User: A glutamate on one helix of my target, a STAS/SEC14 domain-containing protein from Adhaeribacter, faces arginines from an antibody Fv. What would improve this interface?

Target: MILPETPDFFQIAYDTQTQIAELHWDRYTGSETFRDNYRMLAQFMKSHHLNCALINVRERGEVPYSDQAWLCQEVFPELITQTRKTVKLAYVINEIHFYALQSESPSGQMETYGDLLKMRFFLDEAAARQWLKAI

Starting Fv: VH: EVQLVESGGGLVQPGGSLRLSCAASGLTSGLSIERWVRQAPGKGLEWVSLIEPNGETHYADSVKGRFIISRHNSKNILYLQMNSLRAEDTAVYFCARYDILGDKRVWGQGTAVTVSA VL: DIQLTQSPSFLSASVGDRVTITCRASQGIDNYLAWYQQKPGRAPKLLIYAASYLESGVPSRFSGSGSGTVFTLTISSLQPEDFATYYCQQKYEFPLTFGQGTKLEIK

Predicted structure:
């Protein structure tokens, strides 16, 4: 349920059975909000001792390079340092972005920051959850 | 807006070495797939090498063992170390970058390498 | 290595014509095929990725089709700026090979 006082459609929840943070994000409303949303995700994962997140940005839209760079430089390292486990991020993206990424490299899936963070991209949430549940 | 500028091309003798650089100007994300593509004079495009965000590298058979792709993440510079150069390595070398989270592509304008005695 | 063969290698056409360029792979590559346009002295420009997806900013007169081993690039109504060399590239497995190119010239 979305309250009228929350102008960006940004929701964080988790299922105690799966231990997966689920982030749903359906538009970009500016740099300050973008960065606050990721800080909120990082704090949420820290406070609940989570190392896995599903990040649904299928409807979010384009994000400036400065915010993407900030995310990579500030948030991902923070997620890594707040847990001893490998961080796993499953991004759910739109079809255009998914096939663009697929067309850039056959390996398609990537680890980054060594083995400390794994990131994969999906067309749908069911596949994303299944990957996050796998050991 | 990101621009890519290649440098380090020039004339070199067979058996020599040369290092190409590709500098990204402007703001970039930290997750990219980067590559080198070359084109000999009057010929078609040839894929040379690719480096993935995790540092995994891939090479065309014609350059494997002689060329090394690498990058300096904090400086946003992509490199191609070319060793044991041969006449057939003569080409314009282009760099290209795909920013994964931003879904954006950019190419440089190329740097010329000539290998001749 | 996967070999890509384009046909024709050379094409002469007039403004307003519909043209089709074919790329044939030596083995199945699913939809992992890209099309590029290159003008003399310039870097290649991506037109089509994943066989049929139009890159942002590319005119809608360009389209791609095919899967498996045979792929086509179609330009529905040639414009003066479309006279260039066109390359296919497979993205299915390393090394990421290009076709030999198709030069499209004004008639």
């Amino acid at each position: 349920m979305i309250l009228p006082e929350t102008p960006d459609f940004f929701q964080i929840a988790y299922d105690t059975q799966t231990q997966i943070a689920e982030l749903h994000w359906d538009r970009y409303t500016g740099s300050e909000t973008f960065r606050d949303n990721y800080r909120m995700l990082a704090q949420f994962m820290k406070s609940h001792h989570l190392n896995c997140a599903l990040i649904n940005v299928r409807e979010r839209g384009e994000v400036p390079y400065s915010d993407q760079a900030w995310l990579c430089q500030e948030v991902f390292p923070e997620l890594i340092t707040q847990t001893r486990k490998t961080v796993k991020l499953a991004y759910v993206i739109n079809e255009i972005h998914f096939y663009a990424l697929q067309s850039e490299s056959p390996s398609g899936q990537m680890e980054t920051y060594g083995d400390l963070l794994k990131m994969r991209f999906f067309l749908d949430e069911a596949a994303a959850r299944q990957w996050l549940k796998a050991i | 807006e990101v621009q890519l500028v290649e440098s380090g091309g020039g004339l070199v003798q067979p058996g020599g070495s040369l290092r190409l650089s590709c500098a990204a100007s402007g703001l970039t994300s930290g997750l990219s797939i980067e590559r080198w593509v070359r084109q000999a004079p009057g010929k078609g495009l040839e894929w040379v090498s690719l480096i993935e965000p995790n540092g995994e590298t891939h090479y065309a058979d014609s350059v494997k063992g002689r060329f090394i792709i690498s990058r300096h993440n904090s400086k946003n510079i992509l490199y191609l170390q070319m060793n044991s150069l041969r006449a057939e390595d003569t080409a314009v070398y282009f760099c290209a970058r795909y920013d994964i989270l931003g879904d954006k592509r950019v190419w440089g304008q190329g740097t010329a390498v000539t290998v001749s005695a | 290595d996967i070999q890509l063969t384009q046909s024709p290698s050379f094409l002469s056409a007039s403004v307003g014509d519909r043209v089709t360029i074919t790329c044939r792979a030596s083995q199945g590559i699913d939809n992992y095929l890209a099309w590029y346009q290159q003008k003399p002295g310039r870097a290649p420009k991506l037109l089509i990725y994943a066989a049929s997806y139009l890159e942002s900013g590319v005119p809608s007169r360009f389209s791609g089709s095919g899967s498996g081993t045979v792929f086509t690039l179609t330009i529905s109504s040639l414009q003066p700026e479309d006279f260039a060399t066109y390359y296919c590239q497979q993205k299915y497995e390393f090394p990421l090979t290009f076709g030999q190119g198709t030069k499209l010239e004004i008639k």

Reply: That is the target's Glu104, which forms salt bridges with VH Arg35 and VH Arg105. All structures and outcomes here are computed, not measured. Numbering is sequential along each chain, and residues without a VH or VL label belong to the target. Each step is compared with the running best.

User: What does VL Lys91His do in CDR-L3?

Reply: No change in affinity is expected, so the starting design stays. Lysine hydrogen-bonds to the backbone of Ser103. Histidine still rests against Ser103 but bonds to Gln102, while VL Tyr32 loses its own bond to Gln102. The exchanges may cancel out.

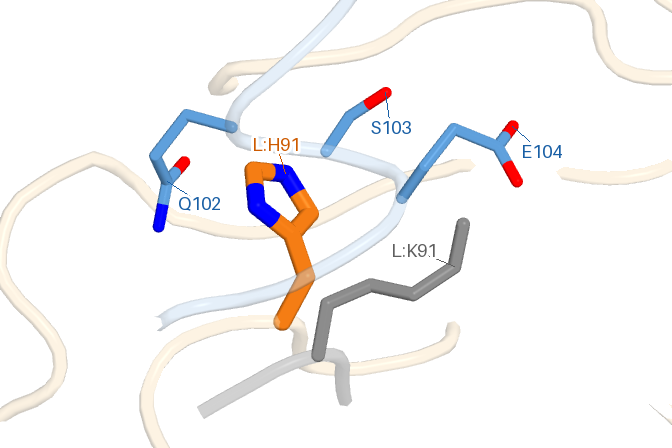
VL Lys91His near Gln102, Ser103 and Glu104, with the old side chain gray, the new one orange and target residues blue. Dashes in these pictures mark polar contacts in a single prediction; some don't hold up in repeat predictions, and the text doesn't count them.

User: And VH Asp103Asn, in CDR-H3?

Reply: This is expected to enhance affinity and becomes the running best. Both side chains lie against His97, and elsewhere VH Asn54 gains a backbone hydrogen bond with Glu111. A neutral amide may be easier to bury than a carboxylate, though the local contacts show no clear cause.

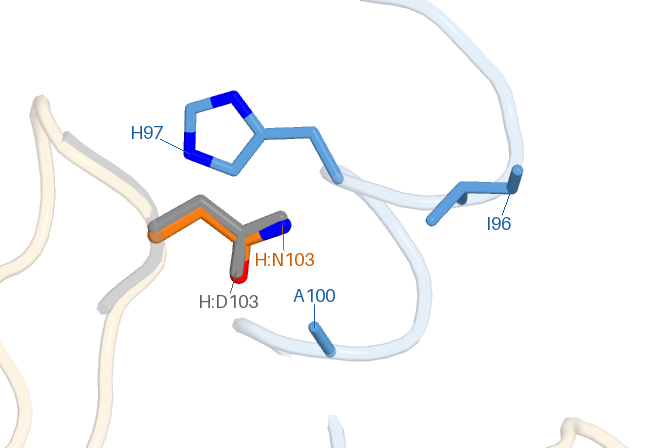
VH Asp103Asn beside Ile96, His97 and Ala100.

User: How about VL Tyr53Lys in CDR-L2?

Reply: Predicted affinity holds steady, and the mutation is dropped. Tyrosine hydrogen-bonds to Glu95 and touches Tyr99. Lysine keeps only Tyr99, forming no salt bridge with Glu95, and VL Tyr49 loses its bond to the Ile96 backbone. These bonds appear dispensable.

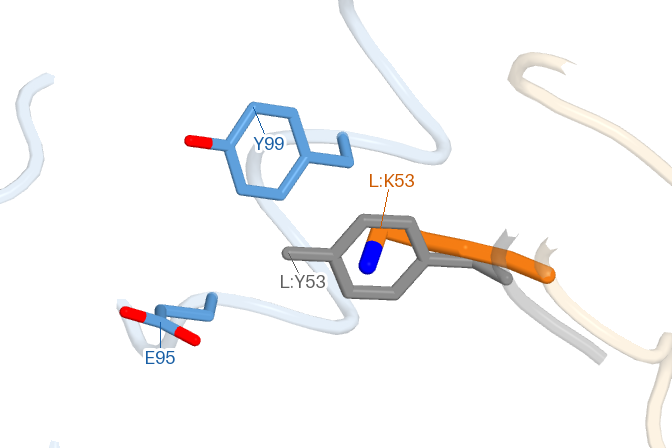
VL Tyr53Lys with Glu95 and Tyr99.

User: What about VH Gly30Asp in CDR-H1?

Reply: It is expected to leave affinity unchanged, so glycine stays. Glycine only grazes Cys72, and aspartate merely brushes Cys72 and Tyr113, finding no partner for its charge.

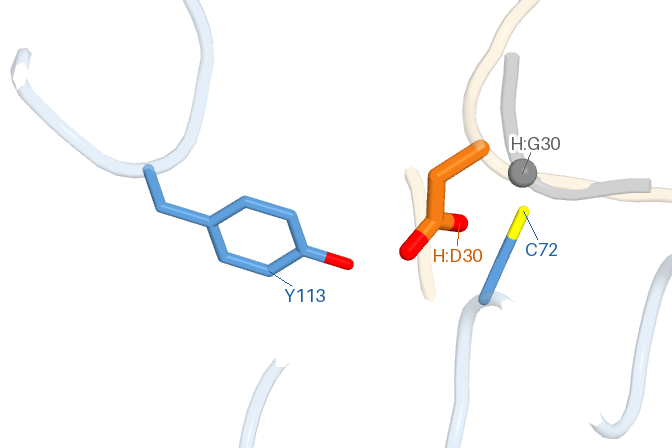
VH Gly30Asp near Cys72 and Tyr113.

User: What happens with VH Leu101Val in CDR-H3?

Reply: It is expected to reduce affinity sharply and is discarded. Leucine reaches Phe76 and Phe121, while its backbone hydrogen-bonds to Gln68. The shorter valine loses those interactions and sits against Gln68 and Cys72. Reaching the aromatic rings probably takes leucine's length and shape.

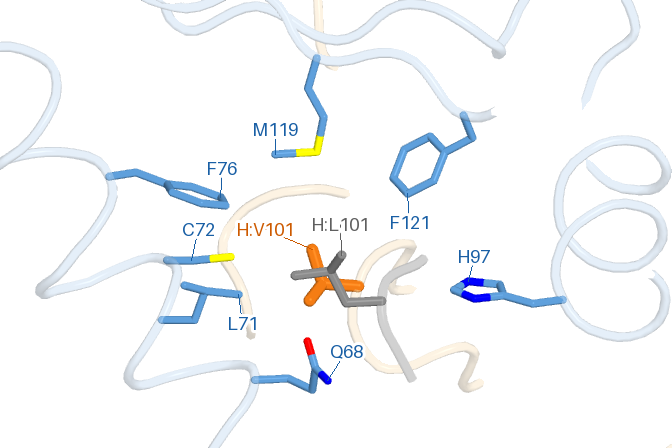
VH Leu101Val amid Gln68, Cys72, Phe76 and Phe121.

User: And VL Glu93Met in CDR-L3?

Reply: Affinity is predicted to stay about the same, as does the running best. Glutamate hardly reaches Pro106, and methionine makes no lasting contact, so its hydrophobic side chain goes unused.

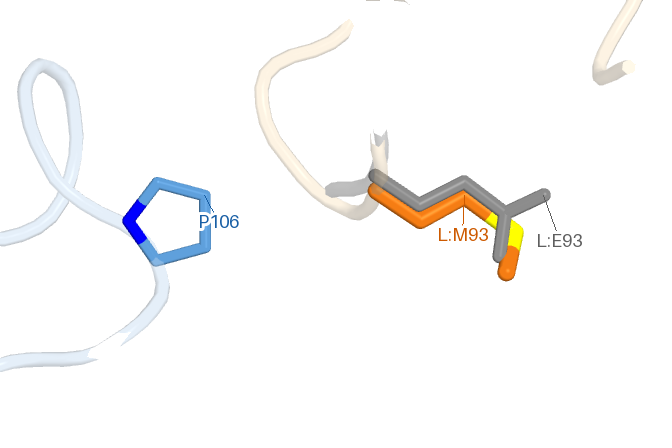
VL Glu93Met near Pro106.

User: What does VH Gly102Val do in CDR-H3?

Reply: Valine is expected to enhance affinity, giving a new running best. Where glycine only skims Gln68, valine nestles against both Tyr65 and Gln68. It probably fills empty space along that helix, outweighing the lost contact between VH Ile33 and Glu104.

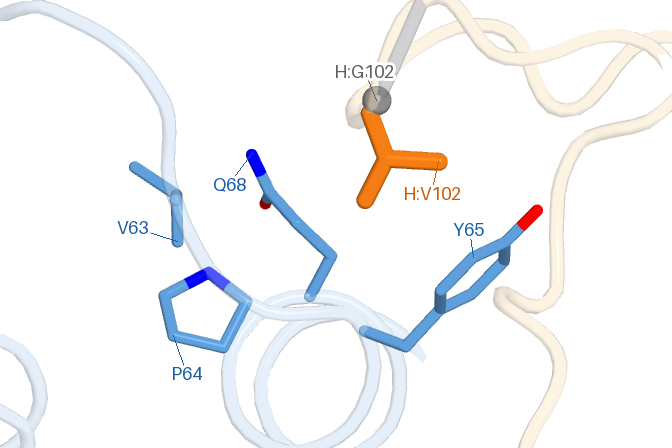
VH Gly102Val beside Tyr65 and Gln68.

User: Suppose VH Asn54Trp, VL Tyr32Arg and VL Lys91His come together.

Reply: The combination is expected to enhance affinity, and all three carry forward. In CDR-H2, VH Trp54 gives up asparagine's backbone bond to Glu111 but spreads across Glu111, Thr112, Tyr113, Leu117 and Met119 on the target's strands. In CDR-L1, VL Arg32 touches Gln102 without tyrosine's hydrogen bond. VL His91 keeps the Ser103 contact but not lysine's bond. VH Glu52 also moves close to the like-charged Glu111. The indole's broad coverage is a plausible source of the gain, but this step cannot assign credit to one mutation.

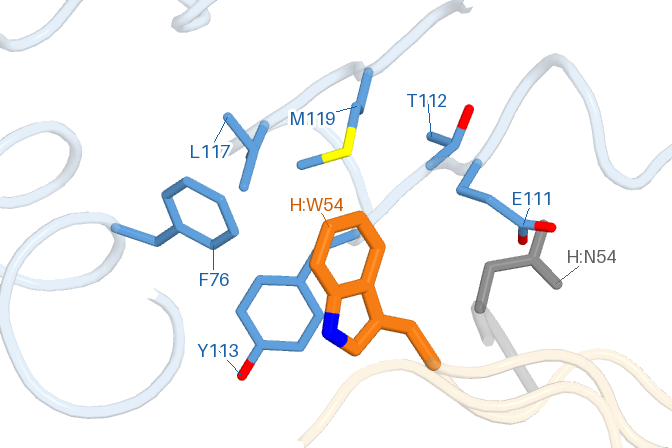
VH Asn54Trp against Glu111, Thr112, Tyr113, Leu117 and Met119.

User: How does VL Tyr92Lys fare in CDR-L3?

Reply: No shift in affinity is expected, and tyrosine remains. Either side chain is at the fringe of Pro106, probably too distant for its chemistry to matter.

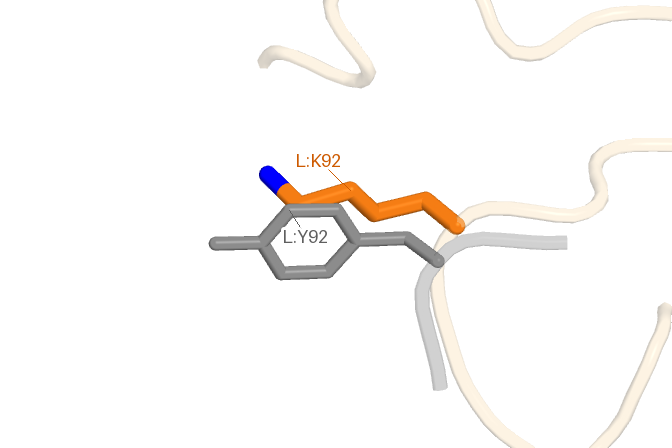
VL Tyr92Lys, with no target residue close enough to be drawn.

User: And VL His91Asp?

Reply: Predicted affinity is much the same, so histidine stays. Both rest on Ser103. VL Arg32 gains hydrogen bonds to the backbones of Gln102 and Ser105, while VL Tyr49 loses touch with Ser103. With lysine, histidine and aspartate all tolerated, charge seems unimportant here.

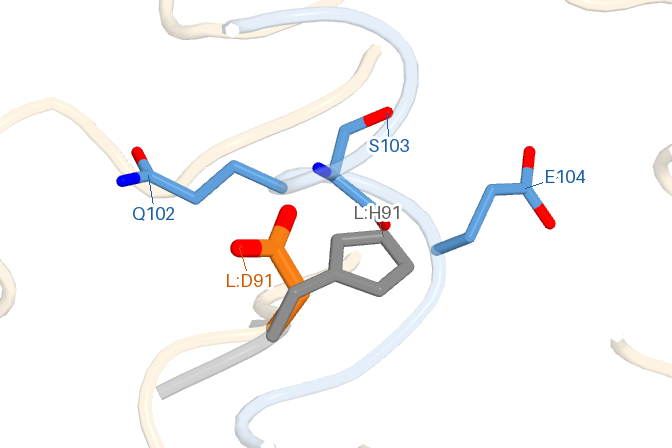
VL His91Asp near Gln102, Ser103 and Glu104.

User: What about VH Leu101Tyr?

Reply: Tyrosine is expected to reduce affinity, so leucine is kept. The ring touches Phe34, Val63, Leu71 and Tyr91, and it hydrogen-bonds to Tyr38 and Arg60. Yet leucine's contact with Phe121 and its backbone bond to Gln68 disappear, although VH Ser29 and VH Val102 now bond to Gln68. Valine loses the same two interactions, suggesting that this particular fit matters more than added contacts.

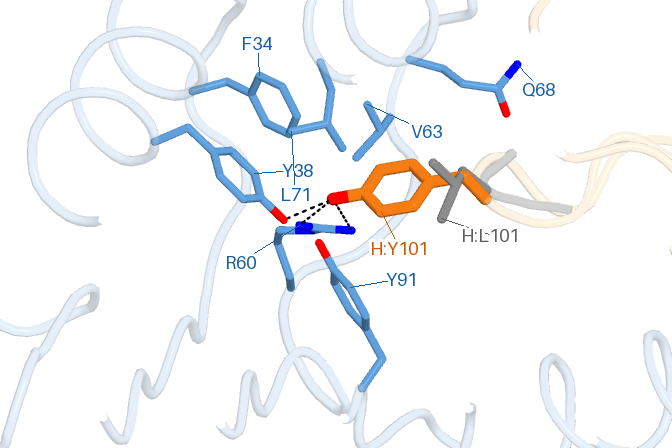
VH Leu101Tyr among Phe34, Tyr38, Arg60, Gln68 and Tyr91.

User: What if VH Arg35Lys, VH Asp99Leu and VL Leu96Phe are combined?

Reply: Together they are expected to reduce affinity, and none is retained. In CDR-H1, VH Lys35 preserves the salt bridge to Glu104. In CDR-H3, VH Leu99 touches Tyr65 as aspartate does, though VH Leu27 loses that contact. In CDR-L3, VL Phe96 keeps Pro106 and adds Glu104. Lysine's more limited hydrogen bonding or crowding near Glu104 could contribute, but the contacts single out no cause.

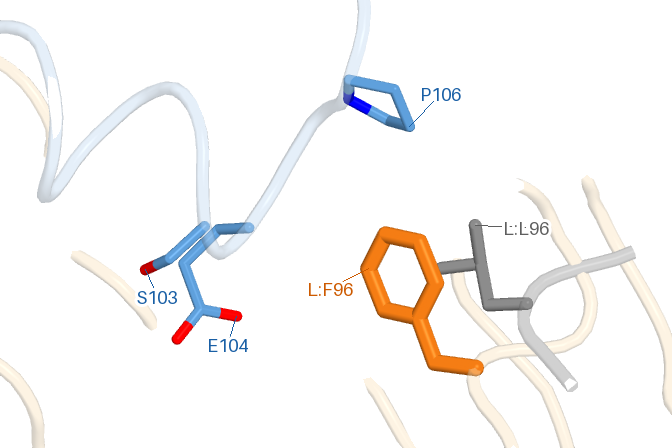
VL Leu96Phe beside Ser103, Glu104 and Pro106.

User: And VH Leu31Phe in CDR-H1?

Reply: The mutation is expected to reduce affinity and is left out. Leucine leans on Met119, and phenylalanine keeps that contact while adding Cys72 and Glu111. The rigid ring may fit less comfortably, but the contacts alone do not account for the loss.

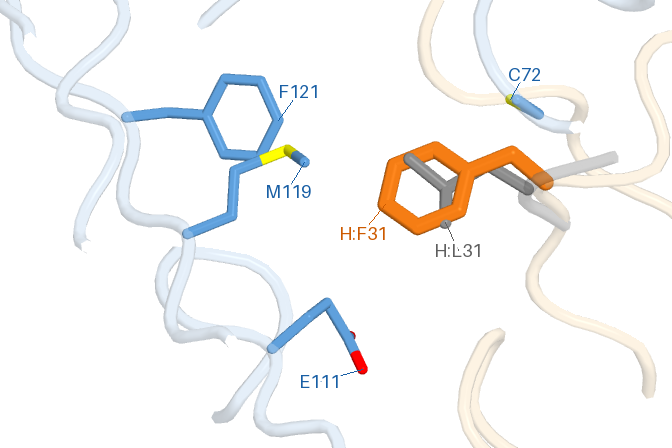
VH Leu31Phe with Cys72, Glu111 and Met119.

User: How about VH Tyr98Met in CDR-H3?

Reply: Methionine is expected to reduce affinity, so tyrosine stays. Both lie against Leu101 and Glu104 of the target. Methionine adds Ala100, while VH Leu31 shifts from Met119 to Cys72. A flat ring may brace this helix better than a flexible chain does.

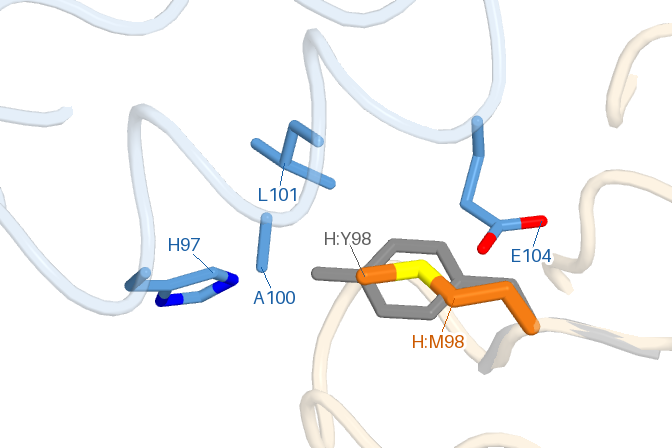
VH Tyr98Met beside Ala100, Leu101 and Glu104.

User: Which design comes out best, and what does this target want?

Reply: The best carries VH Asn54Trp, Gly102Val and Asp103Asn, plus VL Tyr32Arg and Lys91His. Together these are expected to enhance affinity greatly over the start, and the modelled interface is confident.

Final Fv: VH: EVQLVESGGGLVQPGGSLRLSCAASGLTSGLSIERWVRQAPGKGLEWVSLIEPWGETHYADSVKGRFIISRHNSKNILYLQMNSLRAEDTAVYFCARYDILVNKRVWGQGTAVTVSA VL: DIQLTQSPSFLSASVGDRVTITCRASQGIDNRLAWYQQKPGRAPKLLIYAASYLESGVPSRFSGSGSGTVFTLTISSLQPEDFATYYCQQHYEFPLTFGQGTKLEIK

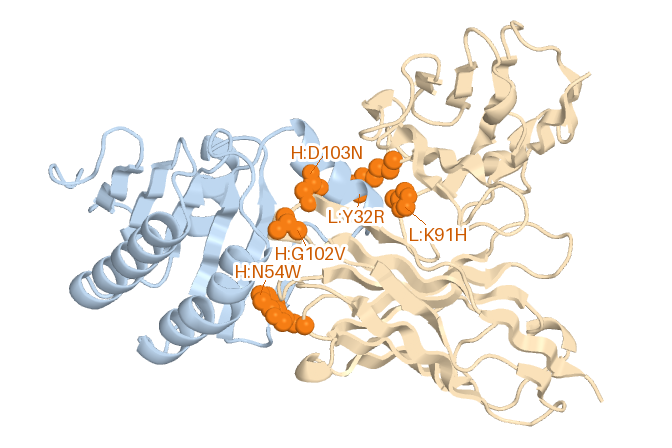
The whole final complex, with the target pale blue, the binder pale orange and side chains that differ from the start as orange spheres.

The predictions favor an interface centered on CDR-H3: leucine at VH 101 reaching Phe121, a compact hydrophobic side chain at VH 102 against Tyr65 and Gln68, a neutral amide at VH 103 beside His97, and tyrosine at VH 98. Around it, the best design keeps VH Arg35 and VH Arg105 paired with Glu104 and lays VH Trp54 over the strands, though none of these is varied alone.

VH 30 and VL 53, 91, 92 and 93 tolerate the substitutions tried, with no predicted gain from any on its own. The predictions disfavor valine or tyrosine at VH 101, phenylalanine at VH 31, methionine at VH 98, and the combination of VH Lys35, VH Leu99 and VL Phe96.